Changing an antibody against RsfS, side chain by side chain

The surface this antibody Fv covers on RsfS, a ribosomal silencing factor from Bacillales, spans several strands and their neighbouring helices and loops. It is rich in aromatic and aliphatic side chains, with acidic ones among them. All structures and binding effects here are computed, and none has been measured.

Target: MTLDLVEVAKLAVQAAEEKKAVRPVILDIQGLSVIADYFVIASGHSEKQVQSIATGVKDSLEEAGVHVRGVEGYDQGRWVLIDAGDVVIHIFHRDERDFYDLERLWGDAKTVGVQ

Starting design: VH: QVQLQQSDAELVKPGASVKISCKASGYIISSYVIHWAKQKPEQGLEWIGYIMTEMGLAKYNEKFKGKATLTADKSSSTAYMQLNSLTSEDSAVYFCKRVPRDHWGQGTTLTVSS VL: DIQMTQSPASLSVSVGETVTITCRASENSDYRLAWYQQKQGKSPQLLVYALSNLADGVPSRFSGSGSGTQYSLKINSLQSEDFGSYYCQHKGNGQVTFGGGTRLEIK

The two are predicted to dock like this:
């Protein structure tokens, strides 16, 4: 079964929620980036929770047949990037999310409803 | 493996501009941030700002707005910092740093002399 | 913006001594505090992140601690490779602030 990109992003959100991620959101960045179509942004309260969320997201995507090209930042648990091609997942420690505030930087991006 | 290579030292005259580069290699993911910092001789570190390389969006320390302009070229994995209207106060070593993962470039020495 | 006051500015010590470097913040830094080491002529390197976590490869003789507005980096049994400069860093509210640095020199 092949998921479209918004379904990949929604699966990532669902996986993050199972690990009790804080405020998972999907940003539609089509037209703002030439490489990625969606960002998924979520956070954890601790470095260990960030790692748990990241593992849960990666495993759920791979189980659904989504190719994960790379994961960076896992060891410190402060900002983990999961590259699923046109969907890039950002799992932050709460303090890092507040610092970078990617949603504000992408002022024109549209938030996709999570179902 | 993971490397940030900065451009060579520069000797420039007051009033000129300079563009310092920071090339990332050995990374799988292109969605990262490059921070820039200034260090004058025998002084501490001063944060200039960062750029989100995929989006080309930058955030600045207020002290450096108008002095520094941060850009990125995703096709070459290179971030740039342009410094304008140079004075002797701009003579310093400038560092770039990538996040996630805290990797620093080797530094670029800028000397502004008359 | 948070201000970071680091002390001492410099310190002459011998190999084998125990050193404490302090960083005073104008407001709570908590787990947004890091320490960097910079050897002469080199780029800074992350030493401690999130108050007390040692970065990869950092020897256990280093430790970070503190709470509220007072933070410390401790170096037990100082080694010859530990000489250089040390900086605390706060990262929050969209800004990064470094302390003024502590130069650790051979006595």
């Amino acid at each position: 079964m092949t998921l479209d990109l918004v379904e990949v992003a929604k699966l990532a959100v669902q996986a993050a929620e199972e690990k009790k991620a804080v405020r998972p959101v999907i940003l539609d960045i089509q037209g703002l980036s030439v490489i990625a179509d969606y960002f998924v942004i979520a956070s954890g309260h601790s470095e260990k929770q960030v790692q748990s969320i990241a593992t849960g997201v990666k495993d759920s995507l791979e189980e659904a047949g989504v190719h994960v090209r790379g994961v960076e930042g896992y060891d410190q648990g402060r900002w983990v990037l999961i590259d699923a091609g046109d969907v890039v997942i950002h799992i932050f420690h709460r303090d890092e999310r507040d610092f970078y505030d990617l949603e504000r930087l992408w002022g024109d991006a549209k938030t996709v409803g999570v179902q | 493996q993971v490397q940030l290579q900065q451009s060579d030292a520069e000797l420039v005259k007051p009033g000129a501009s300079v563009k310092i580069s920071c090339k990332a290699s050995g990374y799988i993911i292109s969605s990262y941030v490059i921070h820039w910092a200034k260090q004058k001789p025998e002084q501490g570190l001063e944060w200039i700002g960062y750029i989100m390389t995929e989006m080309g969006l930058a955030k600045y320390n207020e002290k450096f707005k108008g002095k520094a302009t941060l850009t990125a070229d995703k096709s070459s994995s290179t971030a740039y910092m342009q410094l304008n209207s140079l004075t002797s106060e701009d003579s310093a070593v400038y560092f770039c740093k990538r996040v996630p993962r805290d990797h620093w470039g080797q530094g670029t020495t800028l000397t502004v002399s008359s | 913006d948070i201000q970071m006051t680091q002390s001492p500015a410099s310190l002459s010590v011998s190999v084998g001594e125990t050193v404490t470097i302090t960083c005073r913040a104008s407001e709570n830094s908590d787990y947004r505090l890091a320490w960097y080491q910079q050897k002469q002529g080199k780029s800074p390197q992350l030493l401690v992140y999130a108050l007390s976590n040692l970065a990869d490869g950092v020897p256990s003789r280093f430790s970070g601690s503190g709470s509220g507005t007072q933070y410390s980096l401790k170096i037990n049994s100082l080694q010859s490779e530990d000489f250089g400069s040390y900086y605390c860093q706060h990262k929050g509210n969209g800004q990064v602030t470094f302390g003024g640095g502590t130069r650790l020199e051979i006595k």

Numbering is sequential along each chain. Binder residues are marked VH or VL, and all others belong to RsfS. Each mutant is made from, and compared with, the best design so far, called the reference.

What happens when VH Val33, which rests against Trp79 and Tyr100, changes to Pro, and VL Gly94, which grazes Phe99, changes to Asp? The mutant is predicted to bind far worse. Proline keeps both aromatic neighbours, but the aspartate finds no stable partner and VH Ile29 loses some packing. Proline may distort CDR-H1, though either change could be responsible.

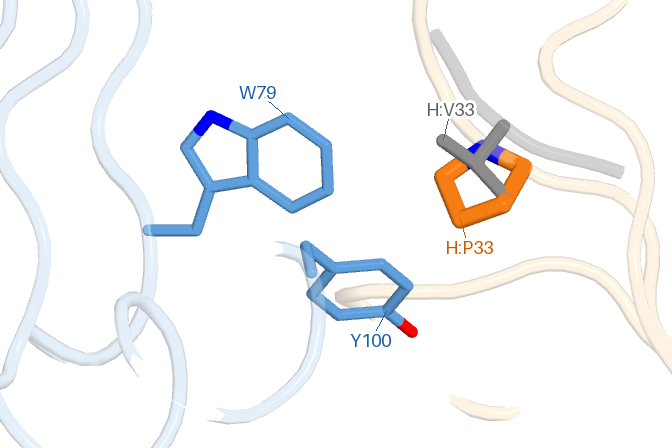
VH Val33 to Pro beside Trp79 and Tyr100, with the old side chain gray, the new one orange and target residues blue. Each close-up shows one of several predicted models, with close polar atoms joined by dashes; the text counts only contacts that most of the models share.

How about VH Arg101 to Pro, at a CDR-H3 position that only brushes Gly73? This is predicted to be very harmful. No reliable pose emerges, so contacts cannot explain it, but proline may restrict the shape of this short loop.

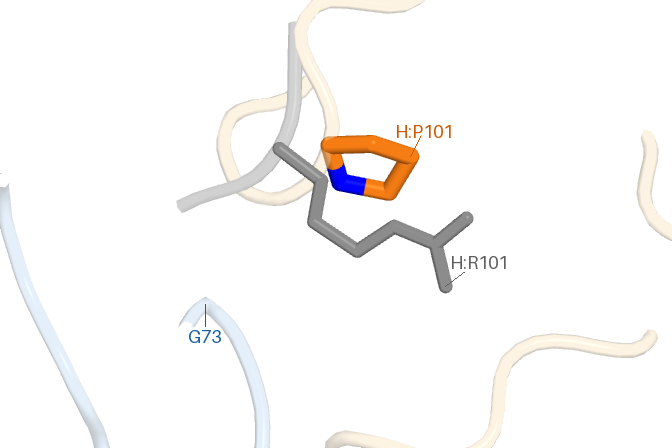
VH Arg101 to Pro near Gly73, overlaid on the reference pose.

What follows from VH Ser30 to Tyr with VL Gly94 to Tyr, where the originals lightly touch Ile35 and Phe99 respectively? The result is a poorer predicted binder. VH Tyr30 packs against Ile35, while VL Tyr94 merely skims Asp98, Phe99 and Asp101. VH Ile29 and VH Leu57 lose contacts, suggesting that the added bulk shifts the fit.

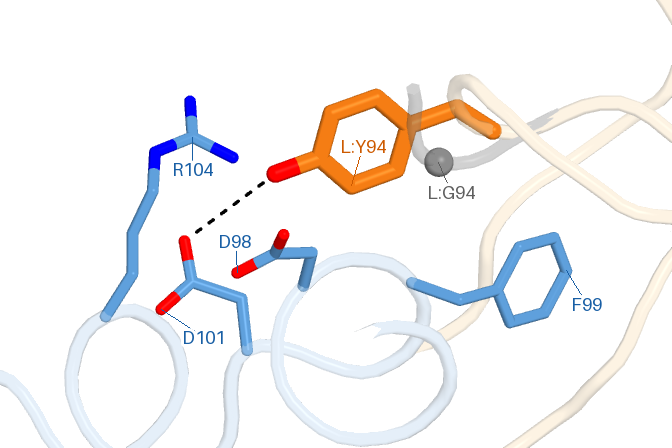
VL Gly94 to Tyr with Asp98, Phe99, Asp101 and Arg104.

What does VL Gly92 to Glu do, given that the glycine scarcely reaches Phe99? A much weaker binder is expected, and the model settles on no convincing pose. CDR-L3 may need glycine's small size or backbone freedom here.

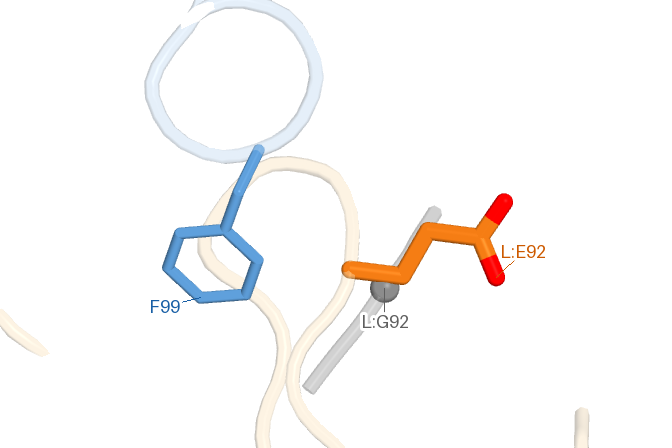
VL Gly92 to Glu near Phe99, overlaid on the reference pose.

How does VH Ile29 to Phe fare alongside VH Met55 to Lys? The isoleucine lies against Gly70, Val71, Glu72, Leu81 and Asp83, with a backbone hydrogen bond to Glu72, and the methionine against Trp106. Together the changes are predicted to be very harmful. Lysine keeps Trp106 and adds a salt bridge to Asp108 and a hydrogen bond to the Leu105 backbone. Phenylalanine holds no lasting contact, making it the likelier cause.

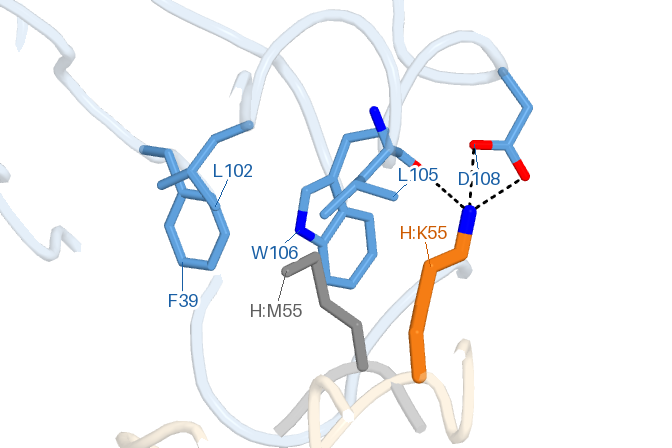
VH Met55 to Lys among Leu105, Trp106 and Asp108.

What about VL Tyr49 to Met, replacing a framework residue that leans on Gln76 and Arg78? This mutant is predicted to bind worse. Methionine retains only Gln76, so the broad ring probably suits this polar patch better.

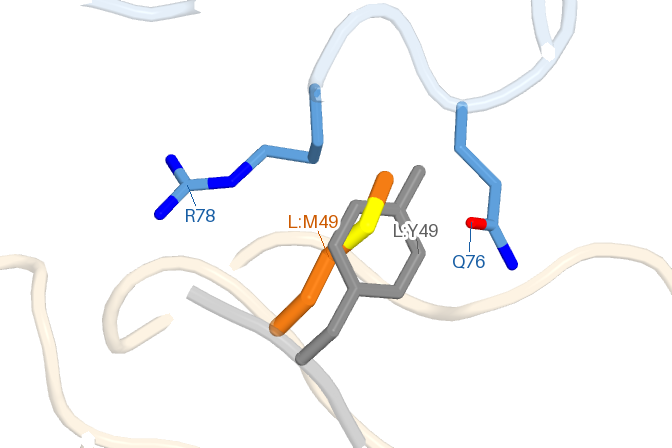
VL Tyr49 to Met beside Gln76 and Arg78.

And VL Tyr31 to Gln, where the ring makes glancing contact with Arg78 and Asp95? The change is predicted to be helpful and enters the reference. The new residue hydrogen-bonds to Arg78 through its backbone. A slimmer polar side chain may let CDR-L1 settle closer to this charged area.

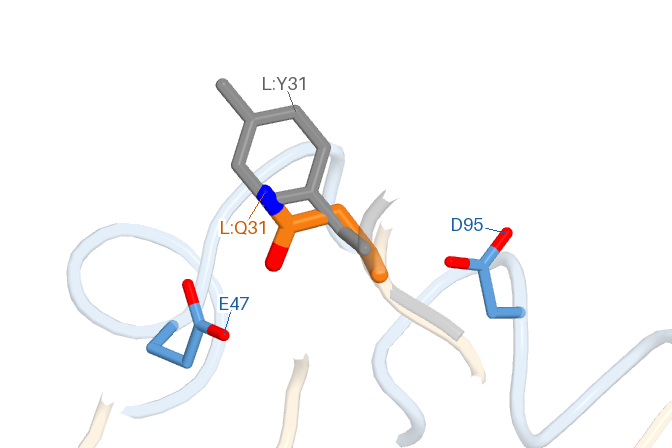
VL Tyr31 to Gln with Glu47 and Asp95.

What comes of VH Tyr27 to Arg and VL Arg32 to Asn, when the tyrosine brushes Glu72 and the arginine sits against Asp95? The pair is expected to make a weaker binder. VH Arg27 hydrogen-bonds to the Arg69 backbone, and VL Asn32 bonds to Arg78 while still touching Asp95. Losing a positive charge beside that aspartate may outweigh the new bonds.

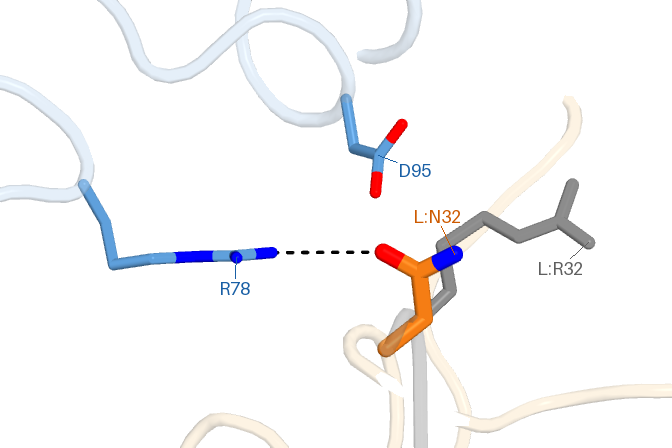
VL Arg32 to Asn beside Arg78 and Asp95.

What if VH Ser31 changes to Pro and VH Glu54 to Leu? The serine grazes Leu81 and Val88, while the glutamate touches Phe39 and hydrogen-bonds to Ser33 and the Ala36 backbone. The mutant is a far poorer predicted binder. Proline adds no contact, and leucine trades both bonds for packing on Ile35. Lost polar anchoring, a stiffened loop or both could be the reason.

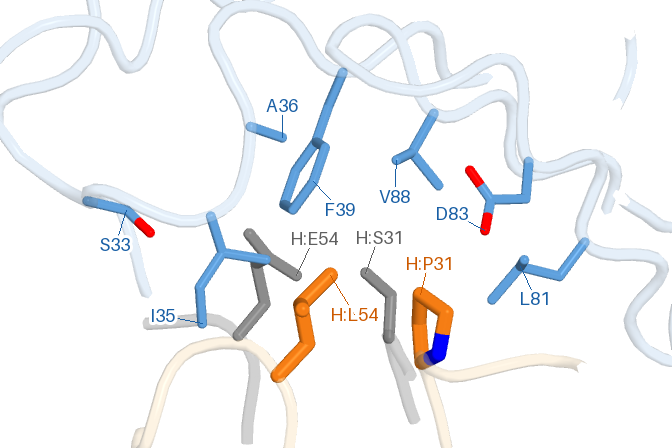
VH Glu54 to Leu and VH Ser31 to Pro with Ser33, Ile35, Ala36, Phe39, Leu81 and Val88.

How do VH Pro100 to Asn and VL Gly92 to Ala combine? The proline packs against Trp79 and Leu81, and the glycine just reaches Phe99. Binding is predicted to be much worse. Asparagine keeps both neighbours and bonds to the Trp79 backbone, and alanine still only skims Phe99. However, VH Val33 loses its packing on Tyr100 and VL Lys91 its hydrogen bond to it, hinting at a disturbed centre.

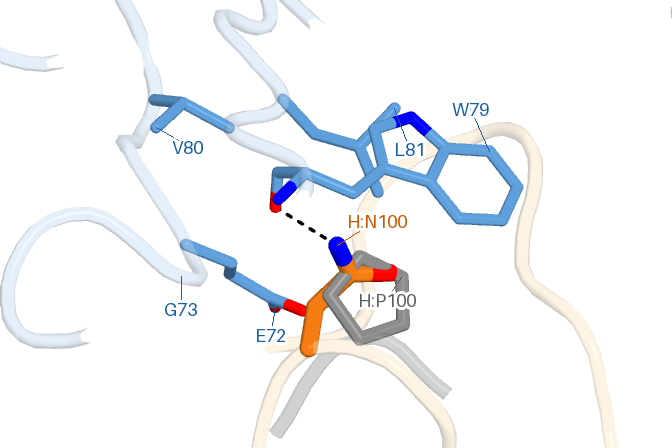
VH Pro100 to Asn beside Trp79 and Leu81.

What results from VH Ser31 to Leu with VH Met55 to Arg, starting from slight contact with Leu81 and Val88 and from packing on Trp106, respectively? This is expected to be a stronger binder and becomes the reference. Leucine nestles among the hydrophobic Ile35, Phe39 and Val88. Arginine keeps Trp106, bonds to the Leu105 backbone and pairs with Asp108. Both look useful, but lysine made those same contacts in a much weaker predicted binder, and neither change is tested alone.

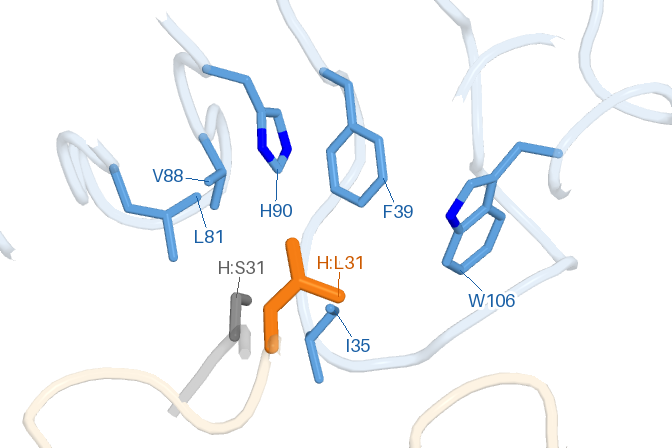
VH Ser31 to Leu among Ile35, Phe39, Leu81 and Val88.

What about VH Met52 to Tyr with VL Asp56 to Glu? The methionine touches Leu105 and Trp106, and the aspartate lies near the like-charged Asp75. The mutant is predicted to bind better, and both changes are carried forward. Tyrosine extends the packing to Leu102 and hydrogen-bonds to Trp106, and VH Arg101 gains a salt bridge to Glu72. The glutamate remains near Asp75, so the ring is the more plausible contributor.

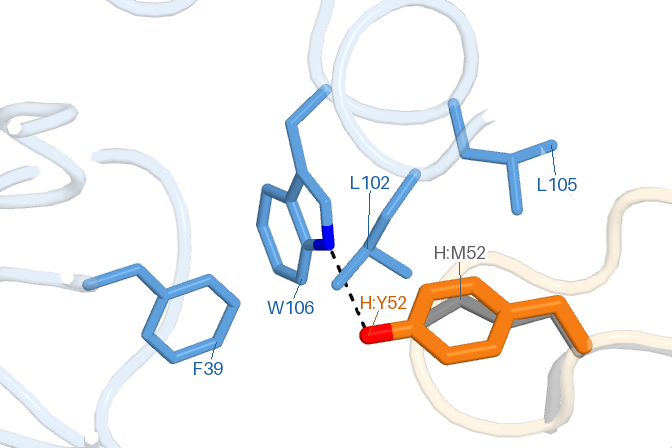
VH Met52 to Tyr with Leu102, Leu105 and Trp106.

What is the effect of VH Ile29 to Leu plus VH Tyr52 to Val? The isoleucine now contacts Ile35, Leu81, Asp83 and Val88, and the tyrosine Leu102, Leu105 and Trp106. The combination is predicted to be harmful. Leucine shifts toward Gly70 and Glu72, while valine gives up Leu102 and the hydrogen bond. Both shed hydrophobic contacts, so either may matter.

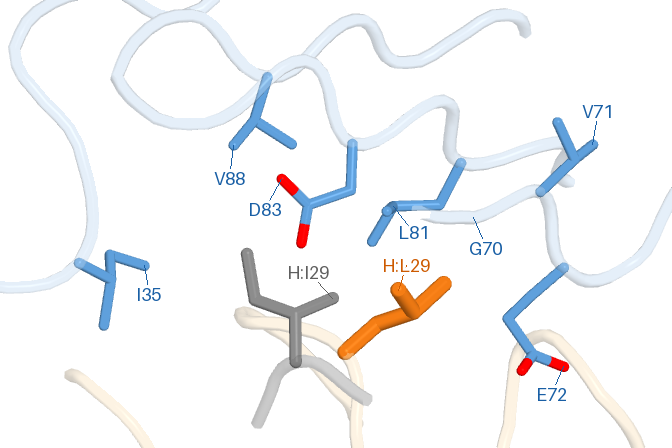
VH Ile29 to Leu with Ile35, Gly70, Glu72, Leu81, Asp83 and Val88.

What happens with VH Tyr52 to Phe, which removes the hydroxyl bonded to Trp106? The change is predicted to be harmless, with no clear gain, so the reference keeps tyrosine. Phenylalanine loses Trp106 but still covers Leu102 and Leu105, suggesting that the ring matters more than the bond.

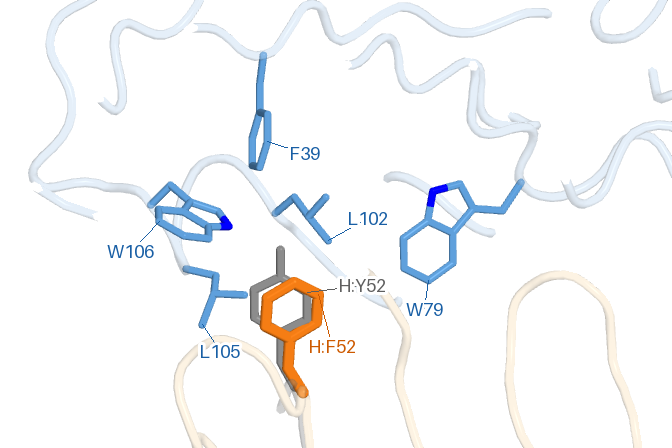
VH Tyr52 to Phe with Leu102, Leu105 and Trp106.

How does VL Gly92 to Ser compare, again at the edge of Phe99? It gives a much poorer predicted binder. Serine makes the same faint contact, but neighbouring VL Lys91 loses both its packing and its hydrogen bond with Tyr100. As the alanine mutant also lost that bond, glycine probably helps position the lysine.

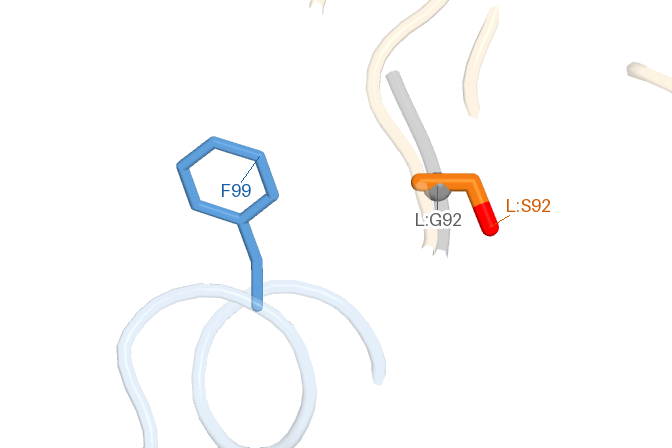
VL Gly92 to Ser near Phe99.

What do VH Ser30 to Ile and VL Lys91 to Arg bring? The serine grazes Ile35, while the lysine pairs with Glu96, lies against Phe99 and Tyr100, and hydrogen-bonds to the latter. A far weaker binder is expected. Isoleucine packs on Ile35. Arginine keeps the salt bridge and hydrogen bond, but loses Tyr100 packing and approaches the positive Arg78. Repulsion is plausible, though the earlier mutant enlarging VH Ser30 was also predicted to bind worse.

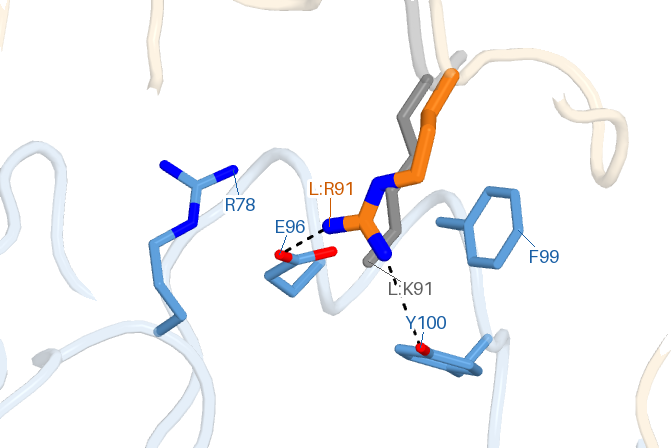
VL Lys91 to Arg with Arg78, Glu96, Phe99 and Tyr100.

The best design overall carries VH Leu31, VH Tyr52, VH Arg55, VL Gln31 and VL Glu56. It has a confidently modelled interface and is predicted to bind far better than the start.

Final design: VH: QVQLQQSDAELVKPGASVKISCKASGYIISLYVIHWAKQKPEQGLEWIGYIYTERGLAKYNEKFKGKATLTADKSSSTAYMQLNSLTSEDSAVYFCKRVPRDHWGQGTTLTVSS VL: DIQMTQSPASLSVSVGETVTITCRASENSDQRLAWYQQKQGKSPQLLVYALSNLAEGVPSRFSGSGSGTQYSLKINSLQSEDFGSYYCQHKGNGQVTFGGGTRLEIK

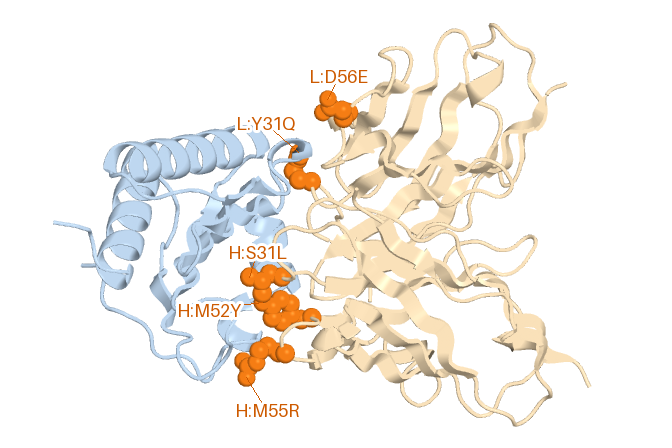
The final complex, with the target pale blue, the binder pale orange and side chains that differ from the start as orange spheres.

What, then, does RsfS want from a binder? The predictions favor close packing around Trp79, Phe99 and Tyr100, supplied by VH Val33, VH His35, VH Tyr50, VH Val99, VH Pro100 and VL Lys91. They favor aliphatic VH Ile29 and VH Leu31 around Ile35 and Val88, and an aromatic ring at VH 52 against Leu102 and Leu105. The preferred design meets acids with positive charges: VH Arg55 at Asp108, VH Arg98 and VH Arg101 at Glu72, VL Arg32 at Asp95 and VL Lys91 at Glu96. It also keeps polar VH Glu54 by Ser33.

Single changes support glutamine over tyrosine at VL 31, and argue for keeping VL Tyr49, keeping VL Gly92 and avoiding proline at VH 101. Less certainly, because they come from paired changes, the predictions disfavor proline at VH 31 or VH 33, larger residues at VH 30 or VL 94, and arginine at VL 91.